# Side-chain swaps in an antibody Fv against COG2929

The target is COG2929 from an Anaerolineales bacterium, possibly a single domain of the protein.

Target sequence: MNEIYHYQGINFEWDAEKDYHNQKKHGVQFRSACDLFFDPFLMTDEDWFVEGERRHHVIGITKNWQIMFVAFVWRGETIRLISARIATNIERKRYERG

Starting Fv, numbered sequentially along its heavy (H:) and light (L:) chains: VH: EVQLQESGPGLVQPSQSLSITCTVSGFSFKLVLVHWVRQSPGKGLEWLGVIAQNDATFYNAAFISRLSISKDNSKSQVFFKMNSLQTNDTAIYFCVRTVLGRVEFQYWGQGTLVTVSA VL: DVLMTQTPLSLPVSLGDQASISCRSSQTLIGFLGNNQLEWYLQKPGQSPKLLIYKASTRFSGVPDRFSGSGSGTDFTLKISRVEAADLGVYYCFQNLKRPYTFGGGTKLEIK

Predicted structure:
Amino acid sequence: MNEIYHYQGINFEWDAEKDYHNQKKHGVQFRSACDLFFDPFLMTDEDWFVEGERRHHVIGITKNWQIMFVAFVWRGETIRLISARIATNIERKRYERG
Amino acid sequence: EVQLQESGPGLVQPSQSLSITCTVSGFSFKLVLVHWVRQSPGKGLEWLGVIAQNDATFYNAAFISRLSISKDNSKSQVFFKMNSLQTNDTAIYFCVRTVLGRVEFQYWGQGTLVTVSA
Amino acid sequence: DVLMTQTPLSLPVSLGDQASISCRSSQTLIGFLGNNQLEWYLQKPGQSPKLLIYKASTRFSGVPDRFSGSGSGTDFTLKISRVEAADLGVYYCFQNLKRPYTFGGGTKLEIK
């Protein structure tokens, strides 16, 4: 089931079951990861095409000073979250060196 | 299709300021990043700076003392201003649009020639 | 700043020839997921640059397969297997890993 979340003028969406499993596995709700996309210091890299969609990975910081690793795809002008977690120490150091 | 168009003065005298407007159509403007690149015979292609999310700006250190980038989301316009022009600032100036996750420079404006001469 | 060095500066060819253009960076261009943040652009006279290759080797949509990119880290190559008239112009490599983003000096592909 898709959840839709409007935040700072942008539509975000995700599969509710994936959000639940992501929360159990990583302790992160997708909703809490959305403000990361407004971090102008986002580090981006593309993983590959998955089922005909270009999947993106970013490392960024939230308002609560958490550095997170997030996977997403574009669906038109909507950001669809795929996974979200706290960055590993290696990923955090990469973000901080920038 | 995404379209960008620069609008600038053409001719500028030394020590004056340059102002260029980039009009961007298409994608939601809030997650658009707009870069500025110039091309000159002496230095080739140079990245000048970018305006990103939350109106954050990042400038090439060589230009930071005289460069200002701002935007108006309601008009889908980005404003480029550079002070204290000299003749070696003569170049074609481009705006370039990117979005989150797609960092390659796919969408360029046509460029606007700015000539700095007395 | 990351210095991008292209060779040659000028590459005269006959139509149908193979062409090879080199780009070297002063620092590794490998991003945090292991992808090379290196792009190739073609600029034809009177036009803005057009994207050919991103991530060092991925052809952009609509780019003919006679264009191929290769290399990793600091050394990169663009190859054109059979040059056509439409391929003439100036080729630029570009890094977008570290600000300020920087271009190579260009390689002019022209008729002998």

Every structure and every effect on binding described here is a computational prediction, not a measurement.

## The hydrophobic patches and target D45

Step 1 applies H:V103T and L:F32L to the starting design, the first reference, and the result ranks far worse. In CDR-L1, L:F32 lies against target M43, T44, D45, V58, I59, F69 and R94 (target residues carry no prefix). Leucine reaches only E91 and R94, whereas H:103 grazes T44 with either side chain. Losing the ring from this largely hydrophobic patch is the likelier cause.

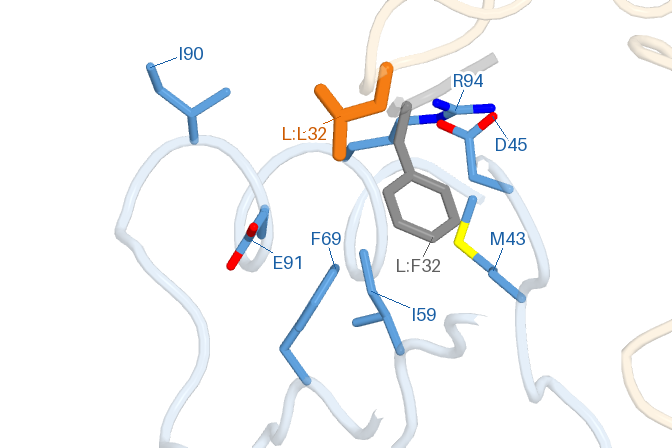
L:F32L with target M43, I59, F69 and R94, showing the old side chain in gray, the new one in orange and target residues in blue. Dashes in these pictures mark polar contacts in a single prediction; the discussion ignores those that don't recur across predictions.

Step 2 combines H:F27W, H:L31F and H:L100Y, with a strongly negative predicted effect. In the reference, H:F27 touches W74 and E77, H:L31 meets I10, F38 and W74, and H:L100 in CDR-H3 rests on F37 and L42. All three swaps add bulk, which may crowd these sites, but the variant cannot be placed reliably enough to tell.

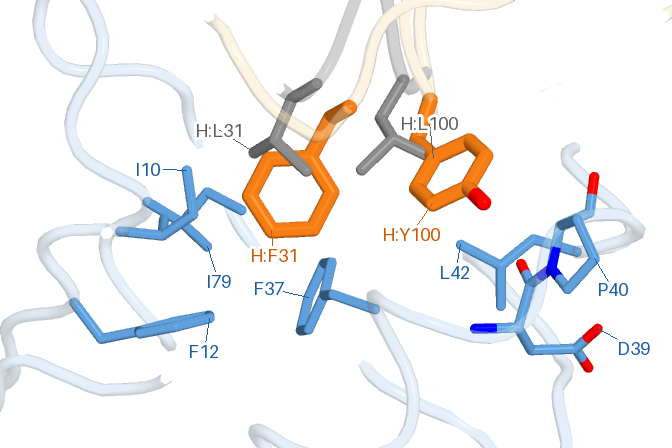
H:L100Y and H:L31F with target I10, F37, P40 and L42.

In step 3, L:F32Q, L:L33R and L:Q37H are predicted to diminish binding sharply. The binding geometry becomes uncertain. Polar side chains replace both the L:F32 ring and L:L33, which lies against D45, H57 and F69, so lost hydrophobic burial is a plausible reason. The hydrogen bond from L:Q37 to D45 may also be affected.

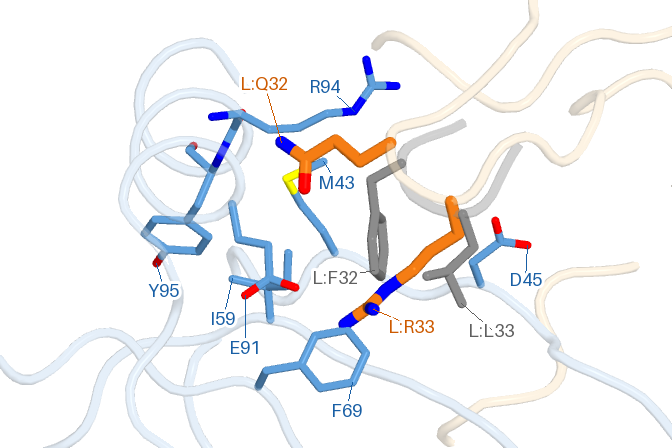
L:F32Q and L:L33R, laid onto the reference pose, with target M43, D45, I59 and F69.

With H:L31R and H:L100T, step 4 ranks much worse and yields no dependable placement. Arginine brings a charge to the nonpolar site at I10, F38 and W74, and threonine offers F37 and L42 less hydrocarbon than leucine does. Either could be responsible.

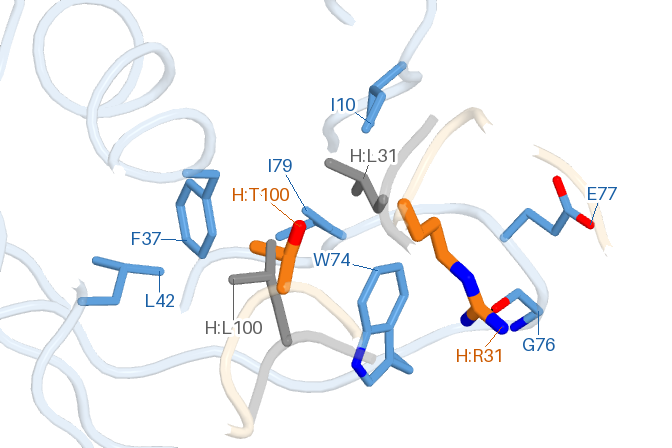
H:L31R and H:L100T with target I10, F37, L42 and W74.

Step 5 pairs L:Q37E with L:L97F, and the predicted effect is heavily negative. The modelled pose is unreliable, but L:Q37 normally hydrogen-bonds to D45, and a glutamate there would be expected to repel the aspartate. L:L97 in CDR-L3 has no stable target contact, although a larger residue could act indirectly.

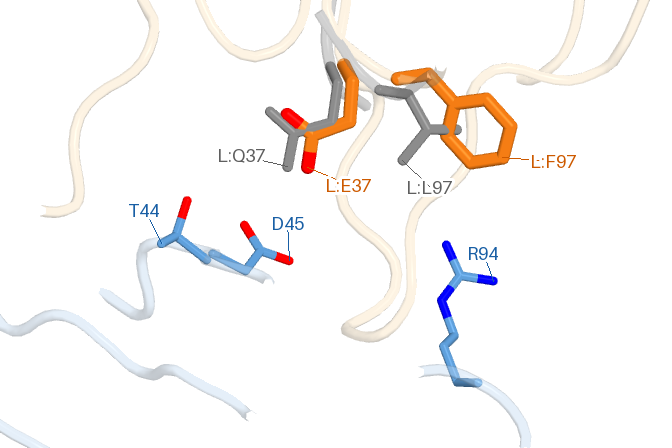
L:Q37E and L:L97F, laid onto the reference pose, with target T44, D45 and R94.

## CDR-H2 and the edges of CDR-L1

Step 6 introduces H:N54L and L:Q37H, and the design ranks better. Histidine preserves the hydrogen bond to D45 and adds ring contact without a negative charge. H:L54 gives up the asparagine's bond to the F38 backbone and only brushes that residue. Elsewhere, H:L100 gains F72 and L:K55 forms a salt bridge with E46. Both swaps enter the reference, their shares of the gain unresolved.

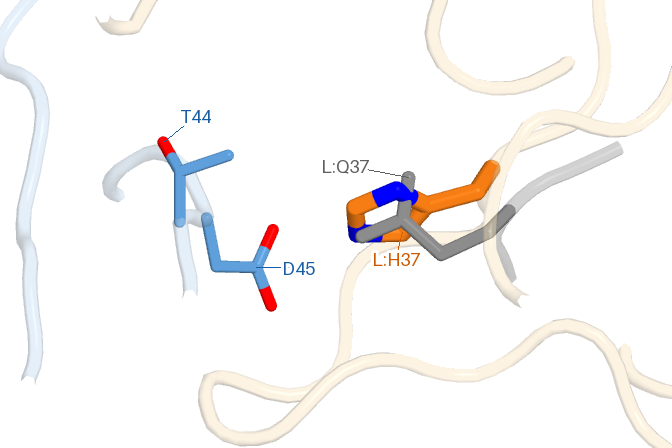
L:Q37H with target T44 and D45.

The swaps of step 7, H:K30S, L:L33V and L:G34I, are predicted to diminish binding. Valine keeps only E46 among the leucine's partners, losing D45, W48, H57 and F69, and neighbouring L:F32 loses H57 and F69 too. L:I34 bonds to E46 through its backbone, while H:S30 trades a bond to Q8 for contact with I10. Two adjacent β-branched residues may shift CDR-L1 off its patch.

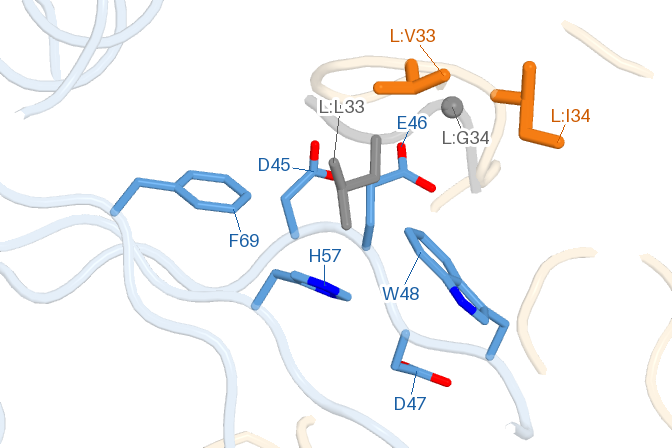
L:L33V and L:G34I with target D45, E46, W48, H57 and F69.

For step 8, comprising H:F27V, H:R102S and L:N35W, the predicted effect is strongly negative. H:V27 loses W74 and hardly reaches E77. H:S102 replaces a like-charge pairing with R54 by a hydrogen bond, but also leaves W74. L:W35 leans on E46 instead of bonding to its backbone, and L:F32 again loses H57 and F69. These losses apparently outweigh any electrostatic relief.

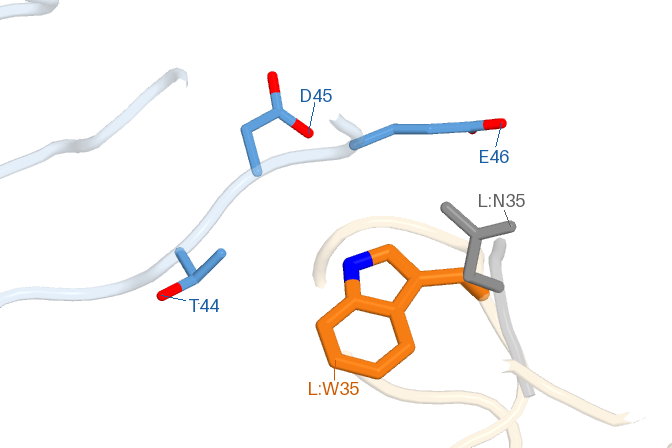
L:N35W, with the old binder laid onto the new pose, beside target T44, D45 and E46.

Step 9, with H:K30N, H:A52L and L:L29I, is predicted to boost binding. The shorter H:N30 hydrogen-bonds to the backbone of G9 rather than Q8. H:L52 makes full contact with P40, which alanine only skims, and H:L54 settles against F38. L:29 has no lasting target contact before or after. Better nonpolar coverage by CDR-H2 may explain the gain, and all three swaps are carried forward.

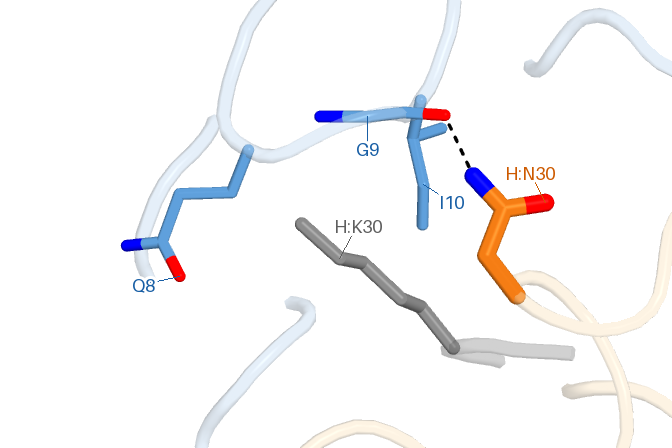
H:K30N with target Q8, G9 and I10.

## Target P40, R54 and R94

Step 10 makes H:S28E, L:F32K and L:Y54F, and ranks far below the reference. Lysine abandons the hydrophobic patch and sits beside the positive R94, while H:E28 places a negative charge next to E77. The framework residue L:F54 retains R54 and adds F49. The two like-charge pairs and the missing L:32 ring are the probable costs.

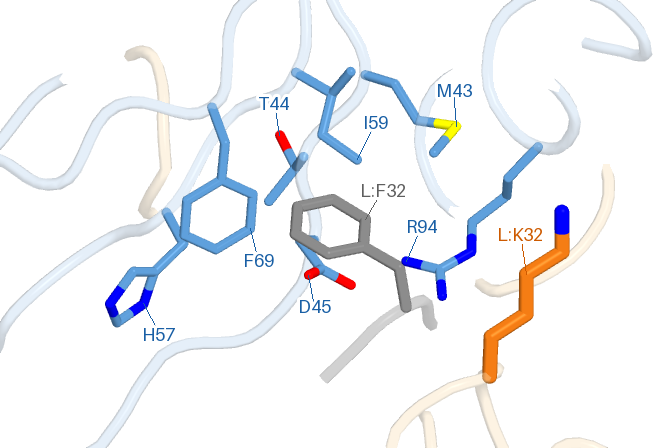
L:F32K with target M43, D45, I59, F69 and R94.

H:L52K, H:F58S and L:Y54L, in step 11, are predicted to diminish binding greatly. H:K52 exchanges nonpolar contact with P40 for a backbone hydrogen bond, and H:S58 no longer reaches P40 or F41. L:L54 only grazes W48 and R54. Proline and arginine both pair well with aromatic faces, so removing two rings plausibly matters.

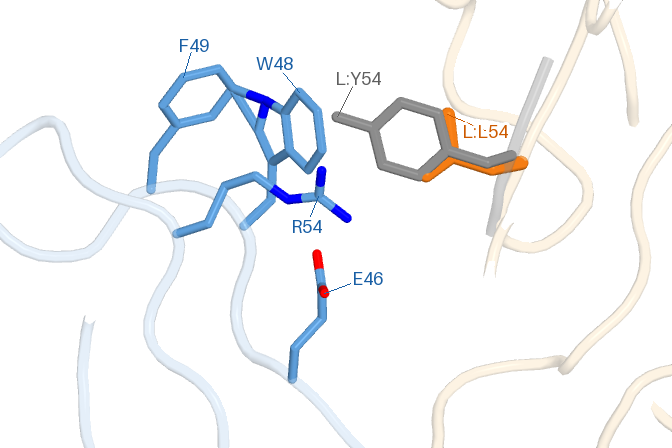
L:Y54L with target E46, W48, F49 and R54.

Step 12 brings together H:N30Y, H:L54Y and L:F32K, and ranks far worse. The tyrosines replace a hydrogen bond to G9 and a leucine contact with F38, but the complex is too uncertain to show how they sit. The lysine, shared with step 10, again removes the ring with the broadest reach.

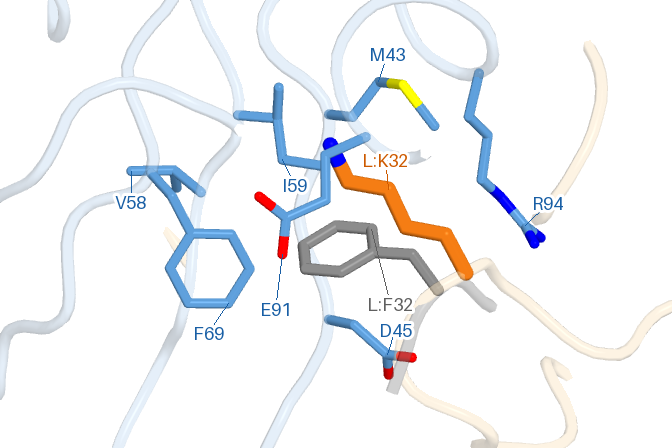
L:F32K, laid onto the reference pose, with target M43, V58, I59, F69 and R94.

In step 13, H:A56I, H:R102L and L:Y54F leave the ranking about the same, and the reference stands. H:I56 still meets P40, and L:F54 still meets R54, suggesting that the tyrosine hydroxyl is dispensable. H:L102 keeps R54 and W74, adds target H56 and removes the like-charge pairing. The contacts do not explain why this brings no net gain.

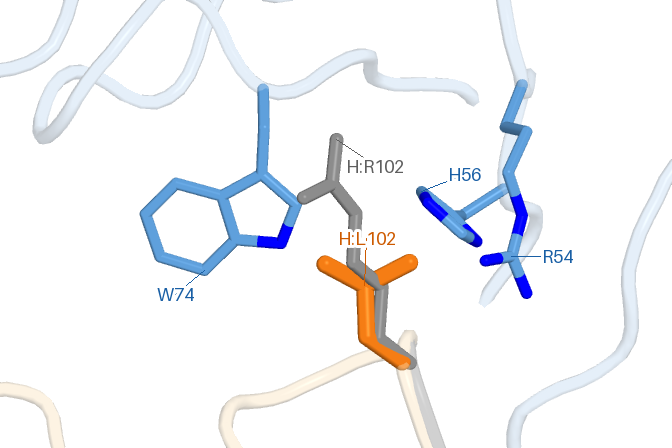
H:R102L with target R54, H56 and W74.

## The W74 face and its surroundings

Step 14 consists of H:S28Y, H:V99L and H:L100I, and the predicted effect is positive. H:Y28 spans G9 and E77 and hydrogen-bonds to the G9 backbone, as H:N30 loses its own bond there. H:L99 stays on W74. H:I100 keeps the backbone bond to W74 and touches F37, L42 and F72, where the reference leucine touches only F37. This fuller hydrophobic fit may contribute, and the three swaps join the reference together.

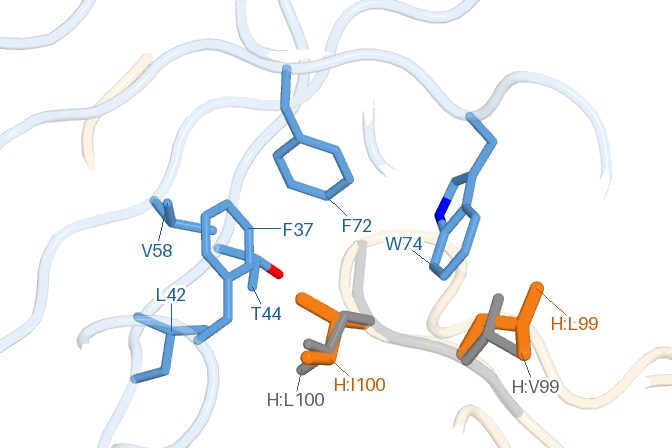
H:L100I and H:V99L with target F37, L42, F72 and W74.

With H:L31F, H:A56I and L:Y54D, step 15 ranks much worse. H:F31 retains I10 and W74 but loses E77, while H:Y28 loses both hydrogen bonds and H:I100 leaves L42, hinting at crowding. L:D54 forms a salt bridge with R54, but lacks a ring and lies close to the acidic E46. H:I56 stays on P40 and is the least suspect, given step 13.

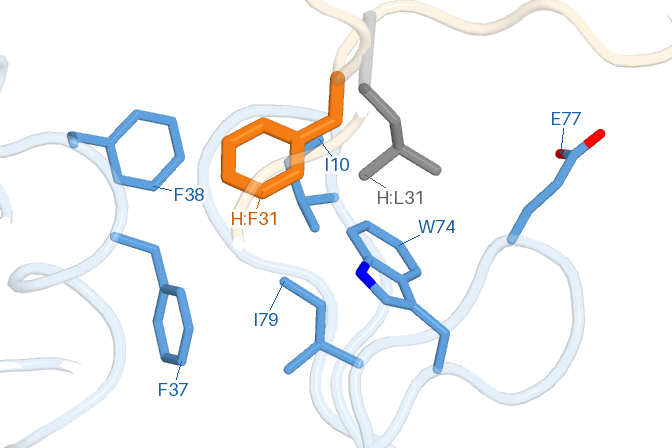
H:L31F with target I10, F38, W74 and E77.

The predicted effect of step 16, with H:Y28R, H:A56F and L:G31Q, is roughly neutral. Arginine reproduces the tyrosine's hydrogen bonds to G9 and E77, and L:Q31 adds contact with D45. H:F56 rests on P40, but H:L52 loses it, so the larger residue may simply displace its neighbour. Gains and losses seem to cancel, and no swap is kept.

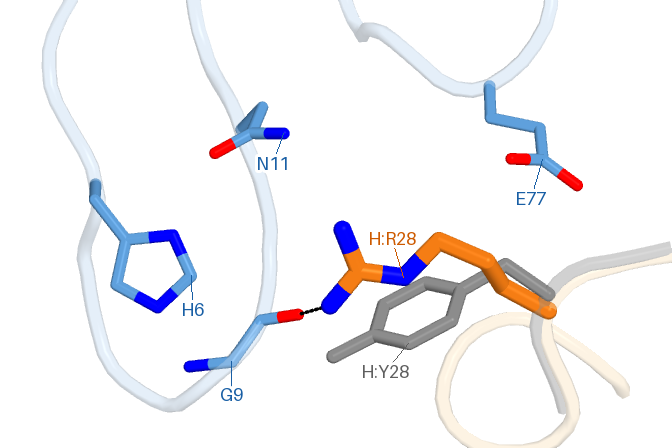
H:Y28R with target H6, G9, N11 and E77.

Step 17 restores three starting residues through H:N30K, H:L99V and H:I100L, which is predicted to diminish binding. H:V99 still touches W74, but H:L100 misses F72. H:K30 returns to Q8, while H:Y28 loses its bond to G9 and its hold on E77. The tyrosine's fit therefore seems to depend on the residues around it.

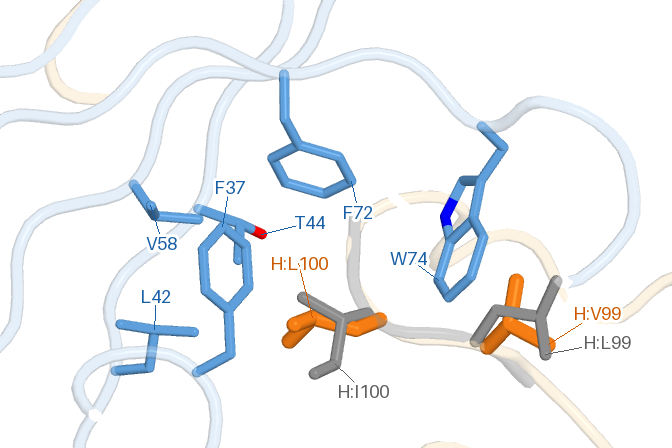
H:I100L and H:L99V with target F37, L42, F72 and W74.

Step 18 tests H:A56S, H:V103I and L:F32R, and ranks far worse, with no trustworthy pose. The replaced H:A56 touches P40 and H:V103 only skims T44, whereas L:F32 contacts a whole patch. An arginine is expected to suit that nonpolar surface poorly and to repel R94, making it the leading suspect.

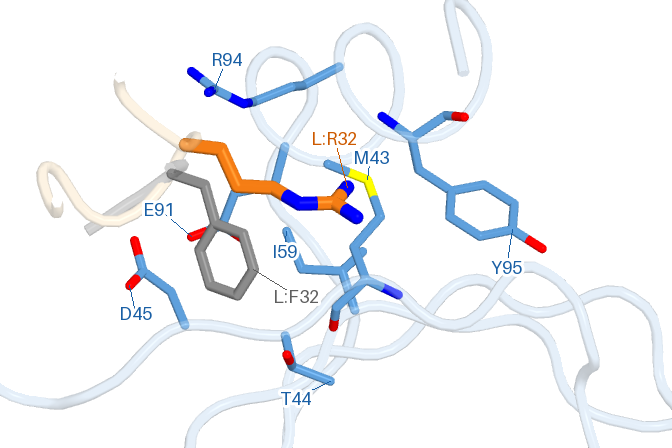
L:F32R, laid onto the reference pose, with target M43, D45, I59 and R94.

## The best design and the target's preferences

The best design is that of step 14, which ranks far better than the start and has a confidently predicted interface. It carries H:S28Y, H:K30N, H:A52L, H:N54L, H:V99L, H:L100I, L:L29I and L:Q37H.

Its sequence: VH: EVQLQESGPGLVQPSQSLSITCTVSGFYFNLVLVHWVRQSPGKGLEWLGVILQLDATFYNAAFISRLSISKDNSKSQVFFKMNSLQTNDTAIYFCVRTLIGRVEFQYWGQGTLVTVSA VL: DVLMTQTPLSLPVSLGDQASISCRSSQTIIGFLGNNHLEWYLQKPGQSPKLLIYKASTRFSGVPDRFSGSGSGTDFTLKISRVEAADLGVYYCFQNLKRPYTFGGGTKLEIK

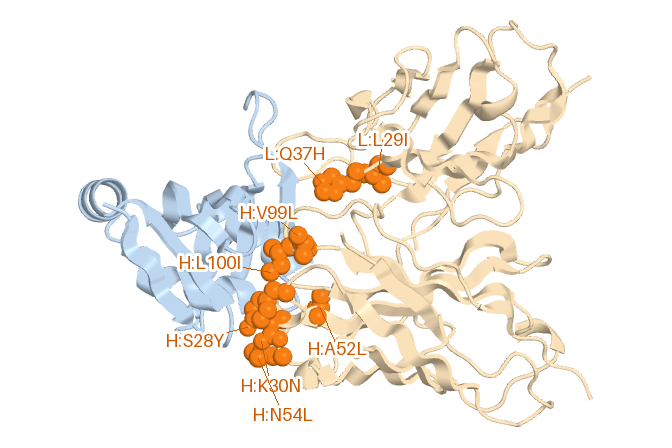
The whole final complex, with the target in pale blue, the binder in pale orange and the side chains that differ from the start as orange spheres.

Because swaps are always made in groups, the preferences of single positions remain inferences. The predictions most consistently favor phenylalanine at L:32, covering M43, V58, I59 and F69, with leucine beside it at L:33. Every variant with leucine, glutamine, lysine or arginine at L:32 ranks far worse. D45 appears to want uncharged hydrogen-bond partners, as L:N35 and L:H37 provide, and nearby E46 pairs with L:K55.

On the heavy chain, the predictions favor medium-sized aliphatic residues: leucine at H:31 and H:99 against W74, and isoleucine at H:100 against F37, L42 and F72. The stretch from F38 to F41 suits nonpolar cover from H:L52, H:L54 and H:F58. H:F27 is best retained, and H:28 accepts tyrosine or arginine reaching the G9 backbone. R54 is served by an aromatic ring at L:54 and a salt bridge from H:E104, while H:56 and H:102 allow some hydrophobic variation.

The predictions disfavor acidic side chains near D45, E46 or E77, positive charge at L:32 beside R94, aromatic bulk at H:31 or H:100, and polar residues in place of those covering the hydrophobic patches.